# Side-chain substitutions in a minibinder against an Imm33-like protein

The starting design was a 79-residue minibinder directed against a bacterial Imm33-like domain-containing protein. All structures and binding outcomes described here were computed, and none was measured.

Target sequence: MRSSKEVCLKFDVTPYPIDGGEKLGIAIETIGKLPINGMRLEPENGTCGWFIWCGEEFSEDDDFFKPLHVNHIGNYLPEIEPYLSLPPGFRFLIAGEYEDVWHDPELGSM

Starting binder sequence: NPASSSASAFSPRQLRAVRRIRREERRLARAVLRDLERRGRRRFTLREVAAAMRRLGADPSPGRAFQIYVLARRFLRRR

Here is the predicted structure of the unmutated complex.
Amino acid sequence: MRSSKEVCLKFDVTPYPIDGGEKLGIAIETIGKLPINGMRLEPENGTCGWFIWCGEEFSEDDDFFKPLHVNHIGNYLPEIEPYLSLPPGFRFLIAGEYEDVWHDPELGSM
Amino acid sequence: NPASSSASAFSPRQLRAVRRIRREERRLARAVLRDLERRGRRRFTLREVAAAMRRLGADPSPGRAFQIYVLARRFLRRR
Repeated sequence: MRSSKEVCLKFDVTPYPIDGGEKLGIAIETIGKLPINGMRLEPENGTCGWFIWCGEEFSEDDDFFKPLHVNHIGNYLPEIEPYLSLPPGFRFLIAGEYEDVWHDPELGSM
Repeated sequence: NPASSSASAFSPRQLRAVRRIRREERRLARAVLRDLERRGRRRFTLREVAAAMRRLGADPSPGRAFQIYVLARRFLRRR
């Protein structure tokens, strides 16, 4: 498994620390589909700012994203752990061995 | 509780931002599909999606192109 240090080095970003007690948003009912997407907004209300979904699903239902503590991600979607230190404004997409990380300026215009 | 179903854990600002970006991506994917259809494409590759994005003035960075490709394929199946 790749480390968060390796990911941040590969994509030339300074790691943004994340605490296991913070929460992220994850569309739990989409787990098992590909690709896995993440986008990191500014941390707020005890969230680290991550929003995670899988496959092609999208819903604007208030319960699409479920809160999950970062330290429990290994029980649900351990594949994303190496990407969680990417700073706010960053996105990732992974599908098996395929990966990409990019900055999305639209995230900063909240 | 690691799998809480409470949506109130997220600010309205965060949810609006995620929803807006996802709506814009869906809009772009439909435009990409229309562009490829006008060029006679019933099937398309990730590379062709990236090219269509460039023609439409969108940045075709690899992960963004991959997302648009996934959405365009979903929309194609629904036609």

The binder made contact through an early loop and helices 1 and 3. Its F10, V18 and I21 covered a largely hydrophobic target surface including M39, F51 and F65, while arginines on helix 1 paired with the target's E60, D62 and E106. On helix 3, binder F66 and V70 lay against target P35.

## Trial 1: E25R

The mutation modeled was E25R, and it appeared to impair binding. Binder E25, on helix 1, had formed a salt bridge with target R91, whereas arginine hydrogen-bonded to the backbone of target E56. Replacing an attractive pair with like charges probably cost more than this bond returned.

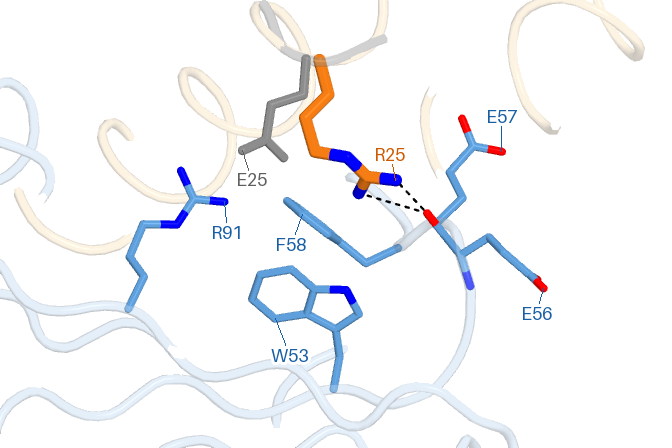
E25R near target E56 and R91, with the old side chain gray, the new one orange and target residues blue. Only one of the repeated predictions is pictured each time, with dashes for its possible hydrogen bonds; a bond that most other predictions lack is treated as absent in the text.

## Trial 2: A9I

When A9I was introduced, predicted binding held steady. Alanine in this binder loop touched target P67, and isoleucine also reached target K23 and T47. The extra contact brought no evident benefit, and alanine was retained.

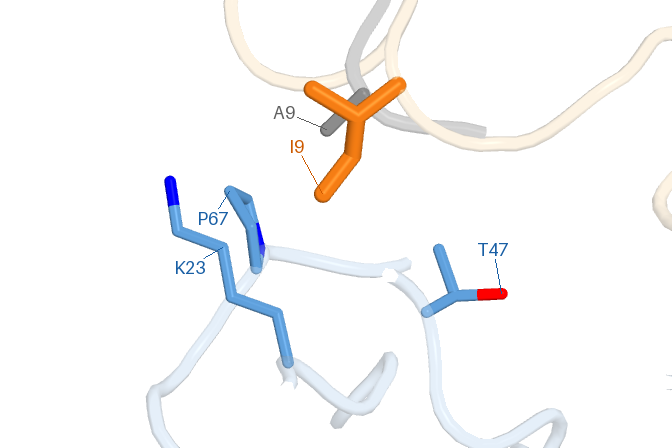
A9I beside target K23, T47 and P67.

## Trial 3: F66Y

Computationally, the binder carrying F66Y bound more favorably than the starting design. Both rings packed from helix 3 against target P35, L93 and Y98. Tyrosine adds a polar hydroxyl, but no new hydrogen bond appeared to explain the gain. This became the best design so far.

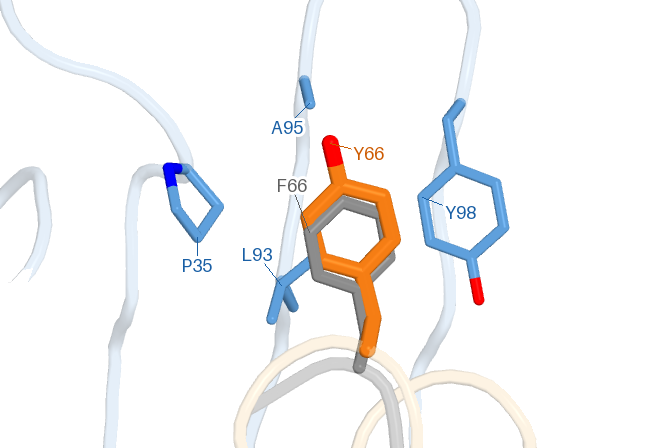
F66Y among target P35, L93 and Y98.

## Trial 4: Q14D and V70L

The binder bearing Q14D and V70L was predicted to engage the target less tightly than the best design so far. On helix 1, aspartate lost the glutamine's hydrogen bond to target T47 and brought negative charge near target E44. On helix 3, leucine kept the valine's contact with target P35 but not E56. Either mutation could have been responsible, and both were dropped.

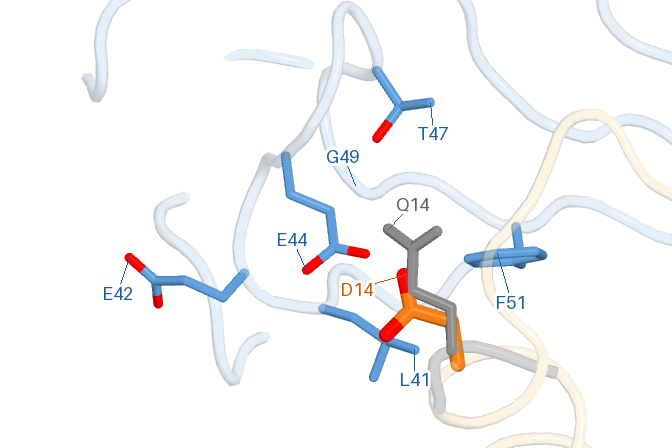
Q14D near target L41, E44, T47 and F51.

## Trial 5: S11I

Modeled next was S11I, which appeared to impair binding severely. The binder's loop serine had hydrogen-bonded to target E44, whereas isoleucine merely rested against it. A carboxylate is probably better served by a small hydroxyl than by a branched hydrocarbon, and serine stayed.

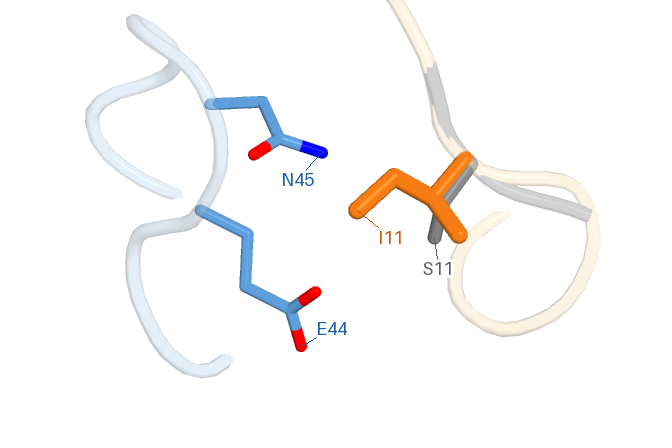
S11I beside target E44 and N45.

## Trial 6: R13A and Y66F

Introducing R13A and Y66F loosened predicted binding. Alanine removed the salt bridge from helix 1 to target E44, while phenylalanine kept the tyrosine's packing partners. Because Y66F undid an earlier gain, the loss could not be assigned to R13A alone. Neither was kept.

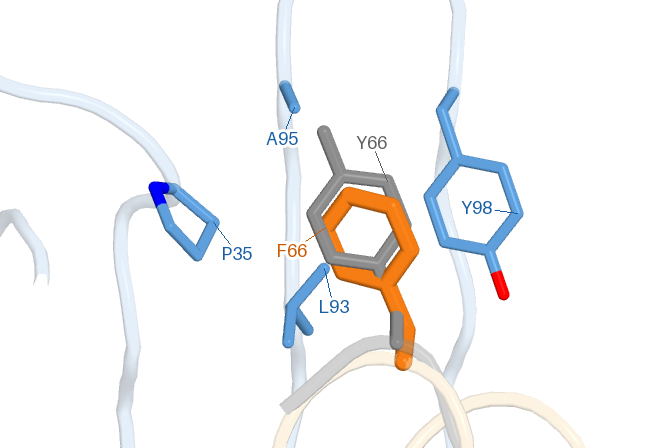
Y66F among target P35, L93 and Y98.

## Trial 7: V70R

In the computation, the V70R binder compared unfavorably with the best design so far. Arginine gained a salt bridge with target E56 and a hydrogen bond to the backbone of target L34. However, the valine's packing on target P35 disappeared, as did the bridge from binder R77 to E56, suggesting that the new bonds displaced useful contacts.

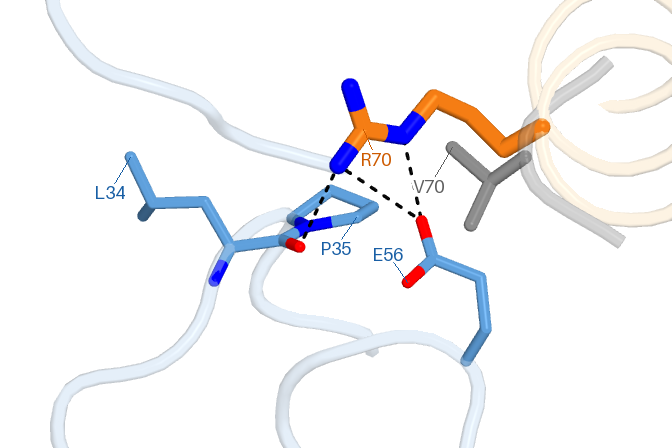
V70R near target L34, P35 and E56.

## Trial 8: E25D

The binder bearing E25D was expected to hold the target less tightly than the best design so far. Aspartate preserved the salt bridge with target R91, so charge did not explain the result. Its shorter reach or lower helix propensity may have mattered, and glutamate remained.

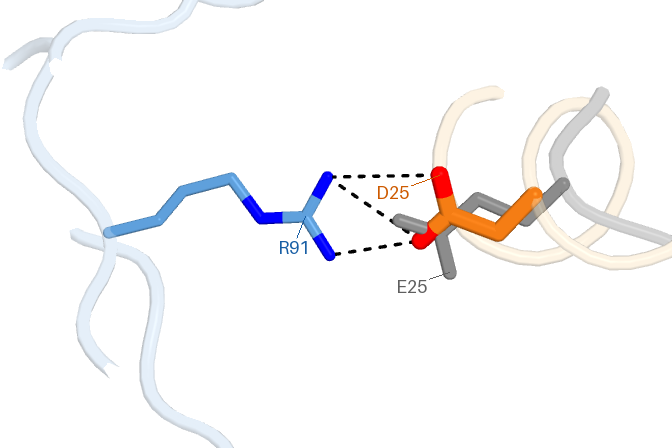
E25D facing target R91.

## Trial 9: F10Y

The modeled mutation F10Y appeared to leave binding essentially unaffected. Tyrosine in the binder loop still packed on target G25, F51 and F65, and hydrogen-bonded to the F65 backbone, but lost target L24, K66 and P67. These changes may have balanced out, and phenylalanine was retained.

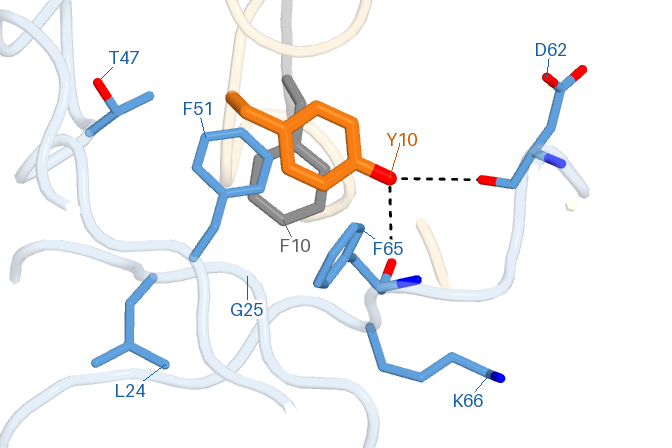
F10Y near target L24, G25, F51, F65 and K66.

## Trial 10: R19Y and L71N

With R19Y and L71N introduced, predicted binding loosened. On helix 1, tyrosine added packing on target F65 and exchanged a backbone hydrogen bond at target E60 for one at D61, but gave up the salt bridge with D62. Binder position 71, on helix 3, only grazed target E56 with either side chain. The lost charge pair was a plausible but unisolated cause, and the pair was discarded.

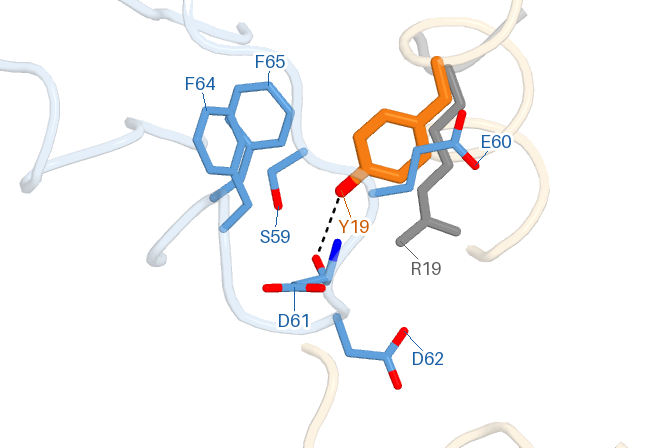
R19Y near target E60, D61, D62 and F65.

## Trial 11: R22I

Computationally, the R22I binder bound comparably to the best design so far. Isoleucine packed on target W53 and F58 as arginine had, suggesting that this helix 1 position contributed through hydrocarbon contact more than charge. The mutation was not adopted.

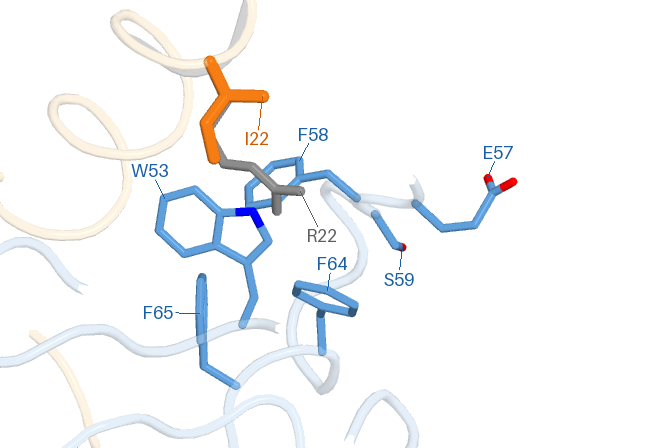
R22I against target W53 and F58.

## Trial 12: R26M

The binder bearing R26M was predicted to engage the target about as tightly as the best design so far. Arginine on helix 1 had touched target F58 and paired with target E60, while methionine made no persistent contact. Those interactions seemed dispensable, although arginine was kept.

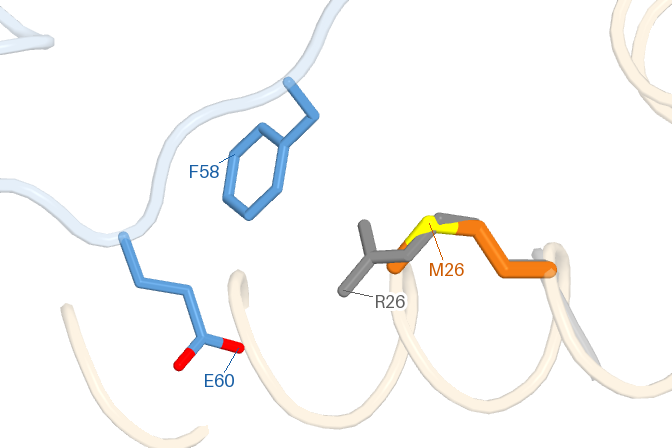
R26M near target F58 and E60.

## Trial 13: E25S and R26K

The combination modeled was E25S with R26K, and it appeared to impair binding greatly. Neither new residue held a lasting contact, so the bridges to target R91 and E60 both vanished. Since R26M had been tolerated, E25S was the likelier cause, though it was not tested alone. Both were rejected.

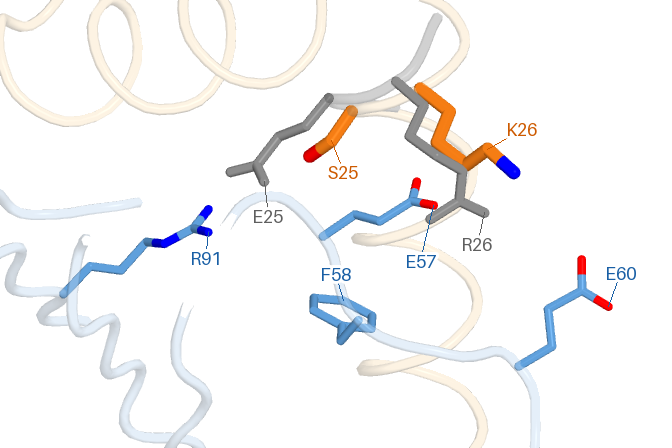
E25S and R26K near target F58, E60 and R91.

## Trial 14: V70E

Introducing V70E made predicted binding much looser. Glutamate lost the valine's packing on target P35 and scarcely reached target E56, which also lost its bridge to binder R77. An acid probably suited neither the nonpolar proline nor the neighboring carboxylate, and valine stayed.

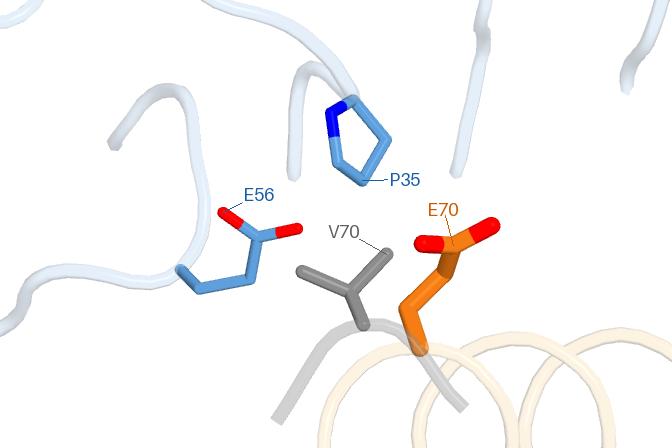
V70E beside target P35 and E56.

## Trial 15: R13L and L71K

Computationally, the binder carrying R13L and L71K bound far less favorably than the best design so far. Leucine at position 13 abandoned the salt bridge with target E44. Lysine at position 71 moved onto target E56 without forming one, while binder Y66 lost target P35 and binder R77 lost E56. The two effects could not be separated, and neither mutation was kept.

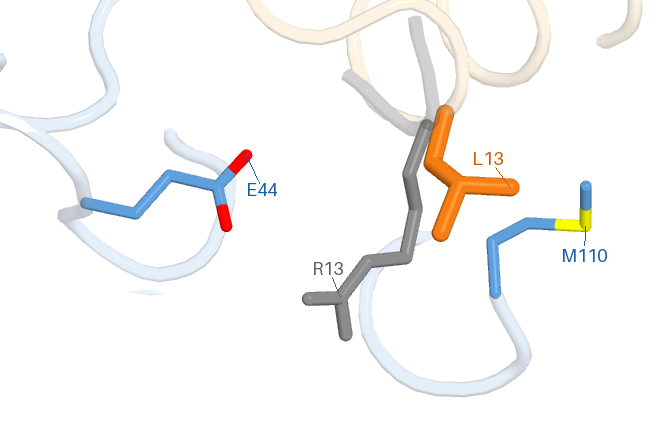
R13L near target E44 and M110.

## Trial 16: R20A and R77M

The binder bearing R20A and R77M was expected to engage less tightly than the best design so far. Binder R20 had bonded to both the side chain and backbone of target E106, and binder R77 had paired with target E56. Neither replacement maintained contact, so the loss plausibly reflected one or both missing charge pairs. Both arginines were retained.

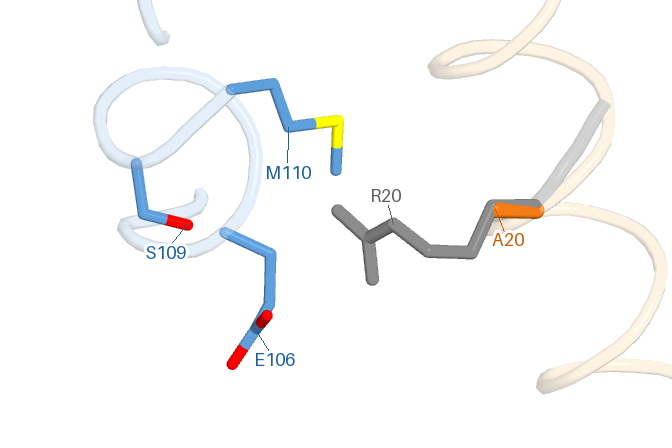
R20A near target E106, S109 and M110.

## Trial 17: R64Q and Q67L

Modeled together, R64Q and Q67L on helix 3 appeared to enhance binding. Glutamine at position 64 packed on target W102, which arginine had only brushed. Leucine at position 67 surrendered a hydrogen bond to target N37 and lay loosely near N37, R91 and L93. Binder S61 also gained packing on target W102 and a hydrogen bond to target D100. Closer seating here may explain the gain, but neither mutation could be credited separately. Both were carried forward.

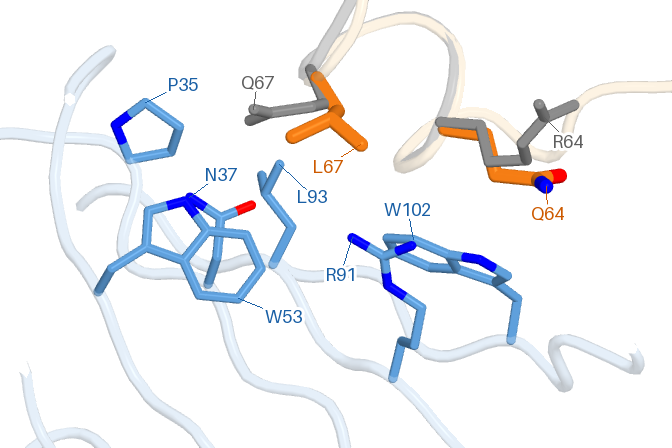
R64Q and Q67L near target N37, R91, L93 and W102.

## The resulting design

The best design overall carried R64Q, F66Y and Q67L. It was predicted to bind far better than the starting design, with a confidently modeled interface.

Final binder sequence: NPASSSASAFSPRQLRAVRRIRREERRLARAVLRDLERRGRRRFTLREVAAAMRRLGADPSPGQAYLIYVLARRFLRRR

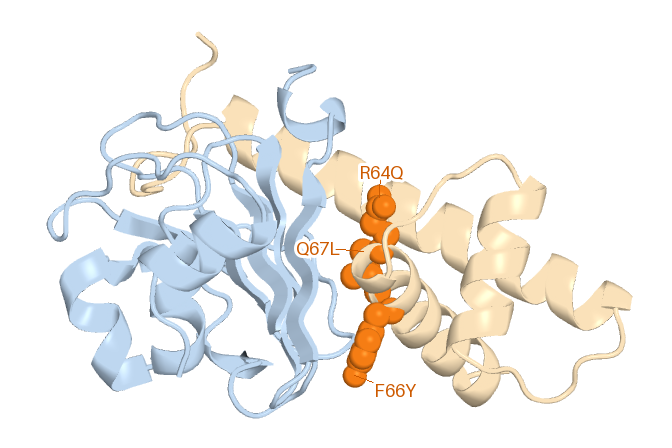
The final complex, with the target pale blue, the binder pale orange and the side chains that differ from the start as orange spheres.

## What the target wants from a binder

The predictions favor a hydrophobic center bordered by matched polar contacts. Binder position 10 accepted either phenylalanine or tyrosine against target F51 and F65, with V18 and I21 supplying further, untested, nonpolar packing. On helix 3, the models favor tyrosine at 66 and compact valine at 70 over target P35, with Q64 and L67 as a pair.

Among the polar positions, they favor serine at binder position 11 for target E44 and glutamate at 25 for target R91. Binder Q14 and the arginines at 13, 19, 20 and 77 also seem worth keeping, although each was changed only in combination. Binder positions 9, 22 and 26 tolerated the nonpolar replacements tried.

The predictions argue against a bulky hydrophobe at 11, a shortened or reversed charge at 25, and either charge at 70. Added contacts did not reliably improve modeled binding, particularly where they displaced existing packing.